User: A tryptophan sits among the nonpolar side chains of a site on a bacterial SpoIIAA-like protein, and I have an 80-residue minibinder for that site.

The target sequence: MRIKDSVFYTDVLKELEYNFGSVYIFEGYVASEINSGITITWDEHAKQIVNDVTSFLNTDGSDLVYISNRINSYAVKPNDWLKFFTNSYSLKGYGVVANTKGSIMNTVIENLFFNKKIQRFNSLEAALQWAKDRVLVDI

The starting design: SEEKRKLKKAVREFLKNGDADEESVFAIVTVLLERKPLEAGELFNKIFNAKSDKEAEKYMKKFAKLFKKTMEEFLKEDDN

A model of the two together, with the target as the first chain:
């Protein structure tokens, strides 16, 4: 499901259009939809998003919740995963919407990736509702 | 360092029983990404882009092997 097709679209404060995807700014949370076949890098893509979002919201971004709506297959530059992980962990919350891994076992690996702060969803509306609720939670 | 000794203890506990608090999980994943950024990053991309549960499980098993090897090497490092 695209963010534009969700009931949450009426809550969007600002839509950022890039040649590599779209970013939707809400009150205290942000969601992205990256185009198919893109390799996202920190210096070329993420910094631009961070600068545009923090400038629009007039904040340093540390109190934001972020949702990655992975409706398309895209990659992160492998050597940049540390930067993405470090920055996502500094956020108030991070959610990933993806349709894969329905039978993901109770493994050591699942406990590493997903916790109260970093969550996986198979529904866009569930992720956006979680983000909206998490914005209201005190630290 | 004392921080490294504490992290090694957390790694041993995590390898033994899968338990770690959020701060320990963050530190453990950071060790992996600092030492094996290319291999871990490629596996993350394959896991997140998997089109079936079978494909995801294949790459999750490869990730588990990479993770375990990396943590065992980390435990053998000097504490200094």
């Amino acid at each position: 499901m695209r963010i534009k097709d969700s009931v949450f679209y009426t809550d969007v404060l600002k839509e950022l259009e890039y040649n590599f995807g779209s970013v939707y700014i809400f009150e205290g949370y942000v969601a992205s939809e990256i185009n198919s076949g893109i390799t996202i890098t920190w210096d070329e893509h993420a910094k631009q998003i961070v600068n545009d979002v923090t400038s629009f919201l007039n904040t340093d971004g540390s109190d934001l919740v972020y949702i990655s709506n992975r409706i398309n297959s895209y990659a992160v530059k492998p050597n940049d995963w540390l930067k993405f992980f470090t920055n996502s962990y500094s956020l108030k919350g991070y959610g990933v919407v993806a349709n894969t891994k329905g039978s993901i076992m109770n493994t050591v690996i699942e406990n590493l990736f997903f916790n109260k702060k970093i969550q996986r969803f198979n529904s866009l509306e569930a992720a956006l509702q979680w983000a909206k609720d998490r914005v209201l939670v005190d630290i | 360092s004392e921080e490294k000794r504490k992290l090694k203890k957390a790694v041993r506990e995590f390898l033994k029983n899968g338990d770690a608090d959020e701060e320990s999980v963050f530190a453990i994943v950071t060790v992996l990404l600092e030492r094996k950024p290319l291999e871990a990053g490629e596996l993350f991309n394959k896991i997140f882009n998997a089109k079936s549960d079978k494909e995801a499980e294949k790459y999750m098993k490869k990730f588990a092997k990479l993770f375990k090897k990396t943590m065992e090497e980390f435990l053998k490092e000097d504490d200094n």

How do the two meet?

Model: The structures and outcomes here are all computed, not measured in an experiment. The target's Trp81 lies against binder helices 2 and 3, beside a hydrophobic surface that includes Leu82, Phe85, Leu112 and Phe113. Helix 3 also follows the target loop from Arg70 to Val76, while helices 1 and 4 meet the target around Val108 and Leu112. Each variant is compared with the working design, meaning the best so far.

User: What does E22L/L33V do in helix 2?

Model: It is predicted to weaken binding. The binder's Glu22 only grazes the target, whereas Leu33 rests against the target's Trp81, Leu82 and Phe85. Valine may be too short to cover that patch, but the variant cannot be placed reliably, and neither mutation is tested alone.

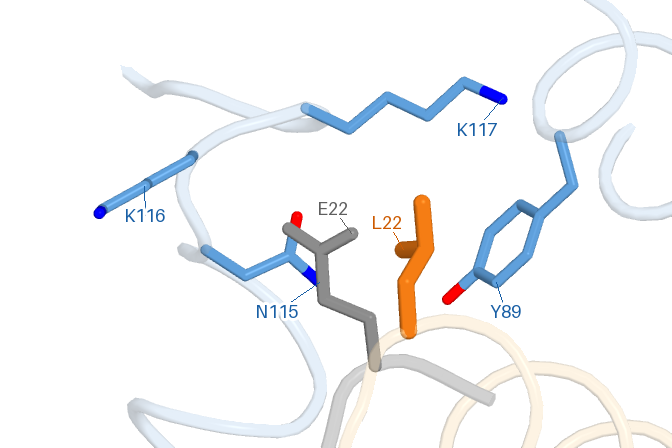
E22L near target Tyr89, Asn115, Lys116 and Lys117, with the old side chain gray, the new one orange and target residues blue. Here and below, any dashes link polar atoms that lie close in one sampled model; some don't hold up in repeat predictions, and the text doesn't count them.

User: And G41W/F44W, in helix 3?

Model: That is a large predicted loss. The binder's Gly41 hydrogen-bonds through its backbone to the target's Trp81, and Phe44 touches that ring and Phe113. With tryptophans in their place, no dependable complex emerges. Crowding is plausible, though either mutation could be responsible.

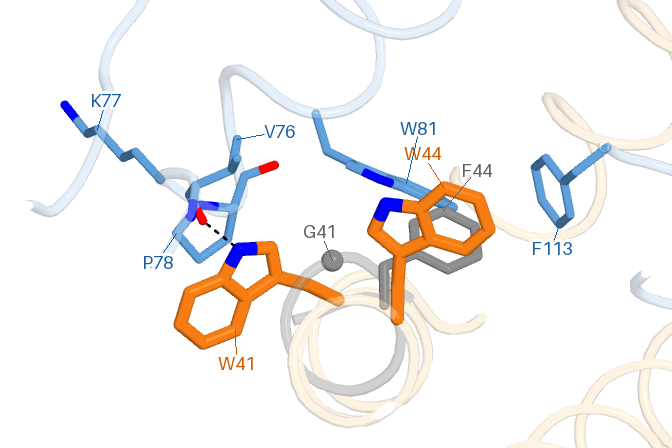
G41W/F44W with target Val76, Pro78, Trp81 and Phe113.

User: What about N45G, in the same helix?

Model: Predicted binding is greatly reduced. The binder's Asn45 lies against the target's Ala75 and Trp81, hydrogen-bonding to Trp81 and the Val76 backbone. Glycine has no side chain to do this and also tends to loosen helices. The variant's position on the target is uncertain.

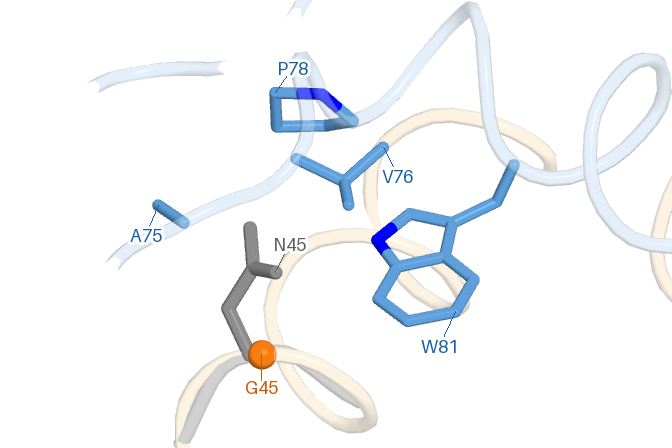
N45G laid onto the earlier design's pose, with target Ala75, Val76, Pro78 and Trp81.

User: How does F14M/N45W fare?

Model: It is a far poorer predicted binder, with no trustworthy placement. Phe14, in binder helix 1, ordinarily contacts the target's Val108 and Leu112. Methionine could alter that fit, while tryptophan replaces the small amide of Asn45 with a bulky ring. Their effects cannot be separated.

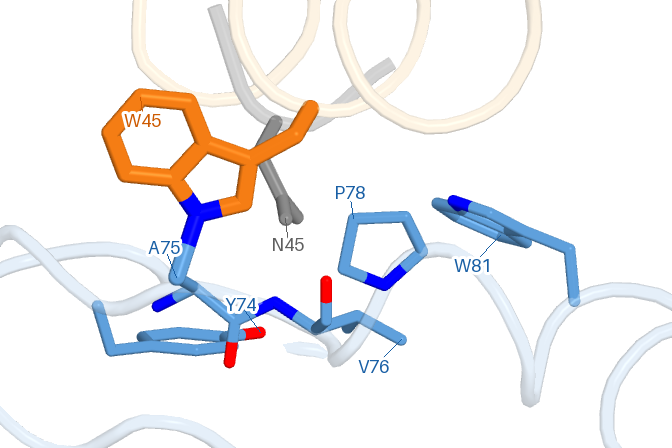
N45W with target Tyr74, Ala75, Val76 and Trp81.

User: What happens with G41S?

Model: This is predicted to weaken binding sharply, leaving no reliable bound arrangement. Serine still has the backbone atoms that glycine uses to bond with the target's Trp81, so the likely problem is space: helix 3 may approach too closely to admit even a small side chain.

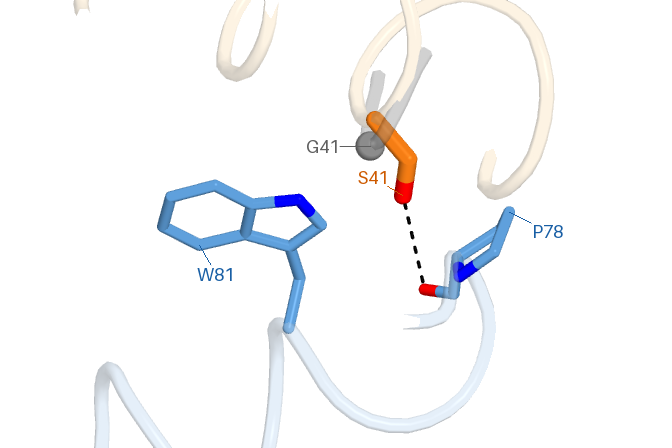
G41S beside target Pro78 and Trp81.

User: And N45I?

Model: The predicted loss is large, and the complex is again uncertain. Isoleucine is near asparagine in size, but its side chain cannot hydrogen-bond to the target's Val76 or Trp81. Together with the glycine and tryptophan variants, this suggests that the amide itself matters.

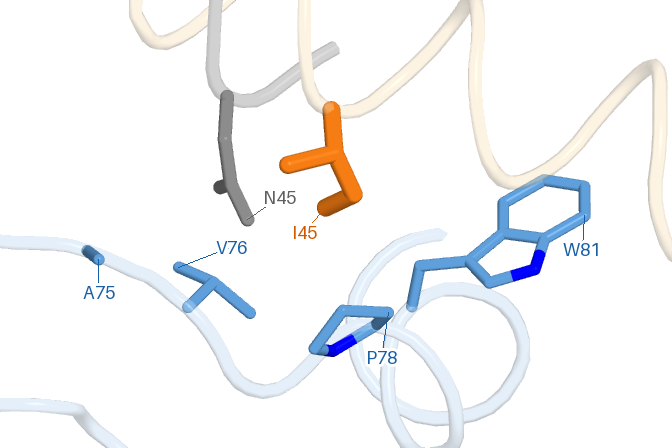
N45I with target Ala75, Val76, Pro78 and Trp81.

User: What does V29M do in helix 2?

Model: It gives a predicted gain and enters the working design. Like valine, methionine touches the target's Phe85 and Leu112, but its longer, flexible chain may fill the space between them better. Elsewhere, the binder's Met60 picks up contact with the target's Phe113.

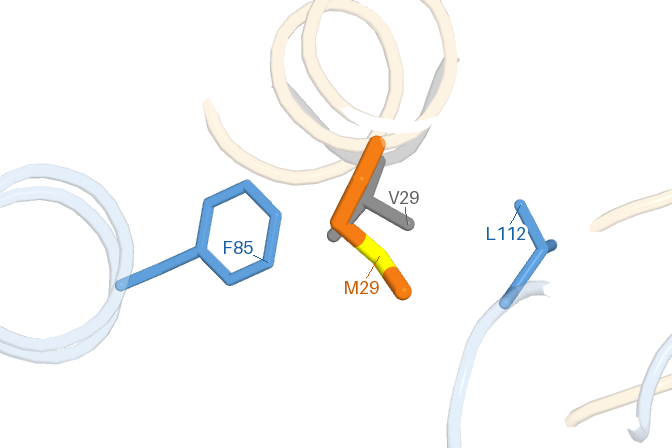
V29M with target Phe85 and Leu112.

User: On that background, what about G41L/N45I?

Model: Predicted binding is much reduced, and the binder finds no convincing position. Leucine adds bulk where Gly41 meets the target's Trp81, and isoleucine removes the amide that bonds to Val76 and Trp81. Both probably contribute, given the earlier single mutations at these positions.

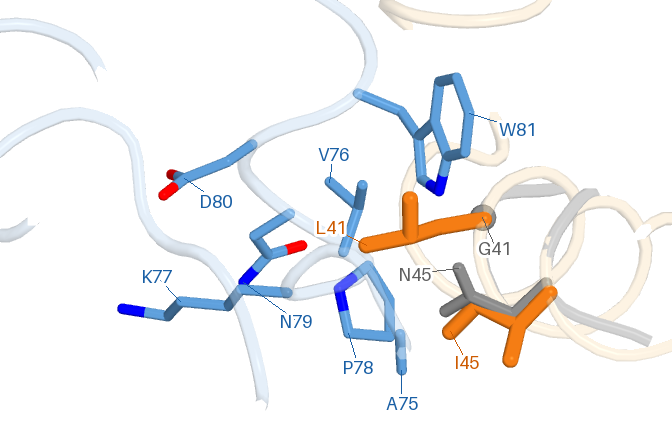
G41L/N45I laid onto the earlier design's pose, with the target stretch from Ala75 to Trp81.

User: How about F48V, further along helix 3?

Model: It is a poorer predicted binder. Phe48 reaches the target's Arg70, Trp81 and Val96 and makes a backbone hydrogen bond to Arg70. Valine keeps only the packing against Arg70, presumably because it is too short to reach the others.

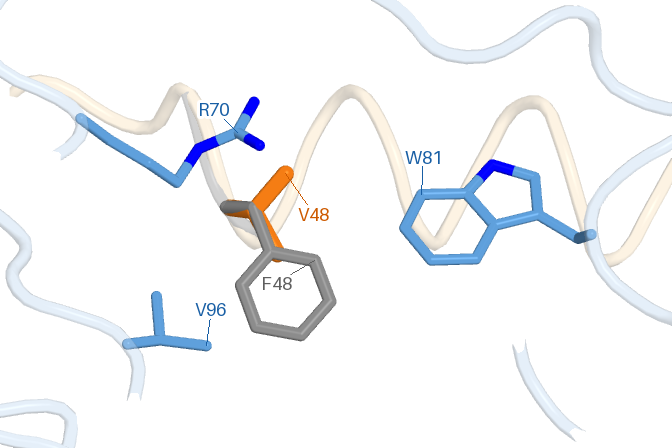
F48V with target Arg70, Trp81 and Val96.

User: And F44L, a turn earlier?

Model: This is predicted to strengthen binding, so it joins V29M in the working design. Leucine retains the contacts with the target's Trp81 and Phe113. Around it, the binder's Ile28 gains Leu112, Met29 gains Phe113 and Phe48 gains Phe114, while Met60 and Phe63 lose Phe113. The smaller side chain may let its neighbours settle more snugly.

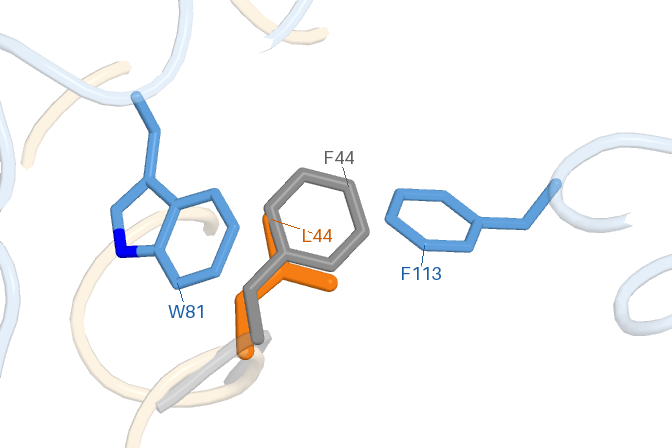
F44L with target Trp81 and Phe113.

User: What does F48L do?

Model: Predicted binding is about unchanged, and the working design keeps Phe48. Leucine holds on to the target's Arg70 and Trp81 but gives up Val96, Phe113 and Phe114, which suggests that an aromatic ring is not essential here.

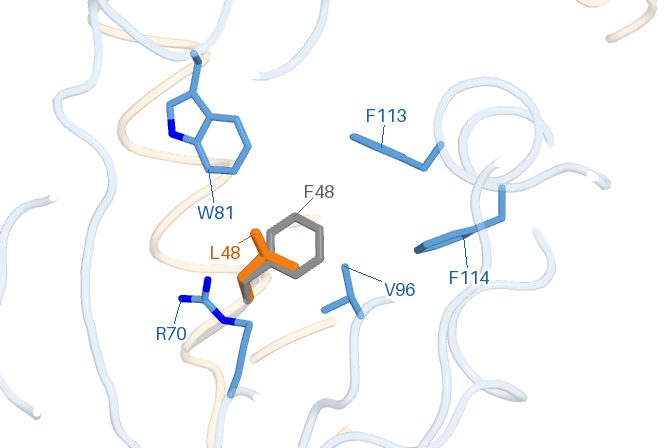
F48L with target Arg70, Trp81, Val96, Phe113 and Phe114.

User: What about L33E, in helix 2?

Model: It brings a large predicted loss. Glutamate stays in touch with the target's Leu82 but loses Trp81 and Phe85. A charged group is costly to bury, so it probably suits this oily patch poorly.

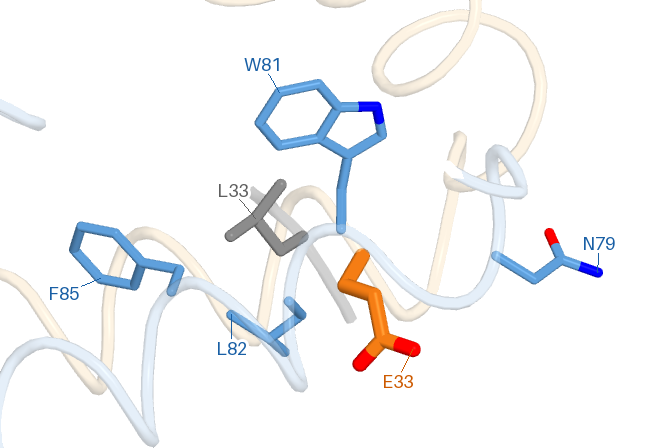
L33E with target Asn79, Trp81, Leu82 and Phe85.

User: How does F48V fare with Leu44 in place?

Model: Predicted binding is reduced here too. Valine touches the target's Arg70 and Trp81 and loses Val96, Phe113 and Phe114. Leucine has the same partners without the penalty, so these contacts alone do not explain the difference. Valine's shorter reach or lower helix propensity might.

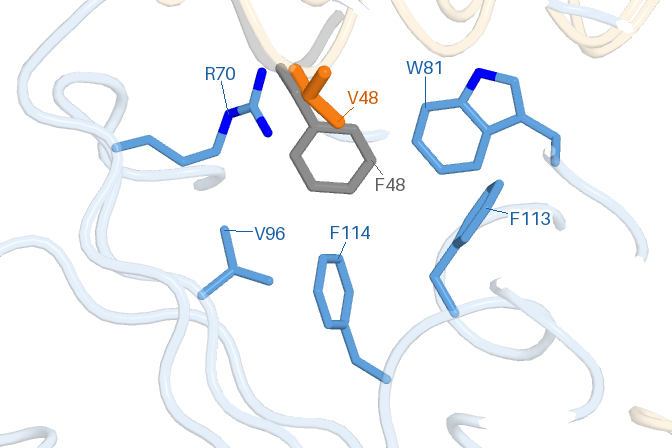
F48V with target Arg70, Trp81, Val96, Phe113 and Phe114.

User: And A56L, in helix 4?

Model: It leaves predicted binding much the same and is not carried forward. Alanine just brushes the target's Thr100 and Ile104, while leucine rests against Ile104. Contacts are both gained and lost elsewhere, which may cancel any benefit.

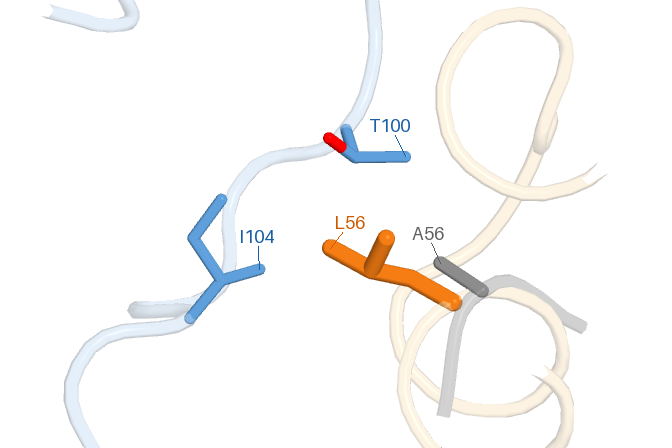
A56L beside target Thr100 and Ile104.

User: What happens with L33F?

Model: The variant is a much poorer predicted binder. Phenylalanine keeps the target's Trp81 and Leu82 but loses Phe85, and the binder's Ile28 comes away from Leu112. Being hydrophobic is apparently not enough, as a flat, rigid ring may not fit where branched leucine does.

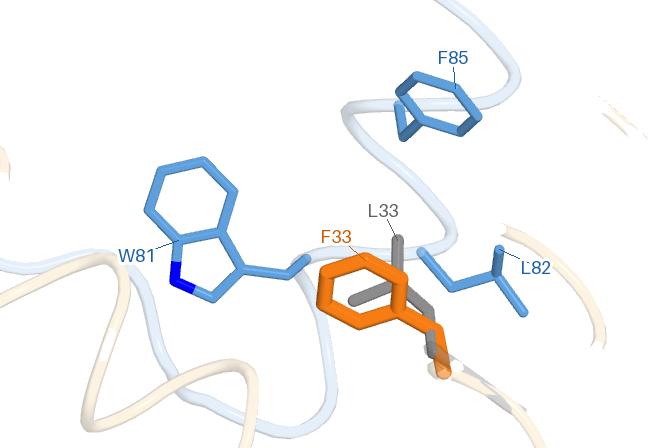
L33F with target Trp81, Leu82 and Phe85.

User: What about V25K/L38Y, in helices 2 and 3?

Model: That is a large predicted gain, and both mutations enter the working design. Val25 touches the target's Leu112. Lysine keeps that contact, lies along Asn111 and hydrogen-bonds to its backbone, a role that suits a long nonpolar stem with a polar tip. Leu38 rests on the target's Asn79, whereas Tyr38 sits against Pro78 and makes a backbone hydrogen bond to Asn79. The binder's Ile47 also gains contact with Ile109. Neither mutation is tested alone, so the credit belongs to the pair.

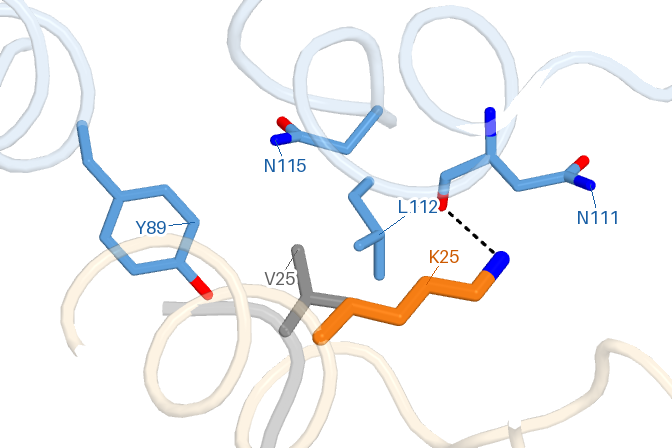
V25K with target Tyr89, Asn111, Leu112 and Asn115.

User: And L33K?

Model: It is predicted to weaken binding greatly, so Leu33 stays. Lysine keeps the target's Leu82 but trades Trp81 and Phe85 for Lys83 and Thr86. A new hydrogen bond to Thr86 seems not to repay the lost hydrophobic packing.

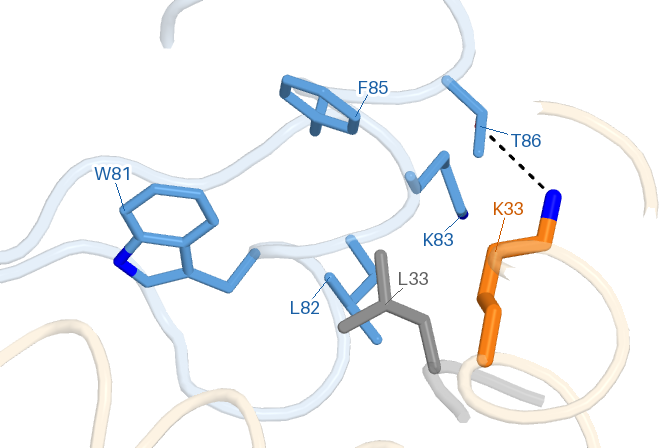
L33K with target Trp81, Leu82, Lys83, Phe85 and Thr86.

User: Which design ranks highest overall?

Model: The one carrying V25K/V29M/L38Y/F44L. It is a far better predicted binder than the start, and its interface is modelled with confidence.

Its sequence: SEEKRKLKKAVREFLKNGDADEESKFAIMTVLLERKPYEAGELLNKIFNAKSDKEAEKYMKKFAKLFKKTMEEFLKEDDN

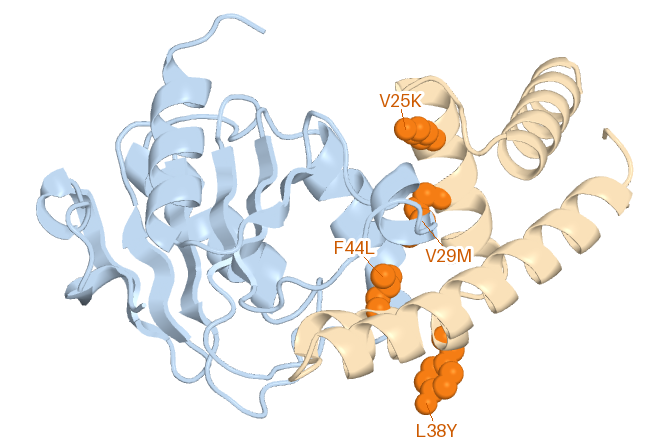
The whole final complex, with the target pale blue, the binder pale orange and the side chains that differ from the start as orange spheres.

User: So what does this target want from a binder?

Model: The predictions favor a close fit around the target's Trp81. On the binder, that means glycine at 41, asparagine at 45 to hydrogen-bond with Trp81 and the Val76 backbone, and leucine at 33 to span Trp81, Leu82 and Phe85.

For the neighbouring hydrophobic surface, they favor methionine over valine at binder position 29, leucine over phenylalanine at 44, and either phenylalanine or leucine at 48. Lys25 and Tyr38 are favored as a pair, combining packing with hydrogen bonds to the target's Asn111 and Asn79. Leucine at 56 offers no clear predicted benefit.

The changes to avoid, by these predictions, are adding a side chain at 41, removing the amide at 45, shrinking 48 to valine, and putting a charge or an aromatic ring at 33.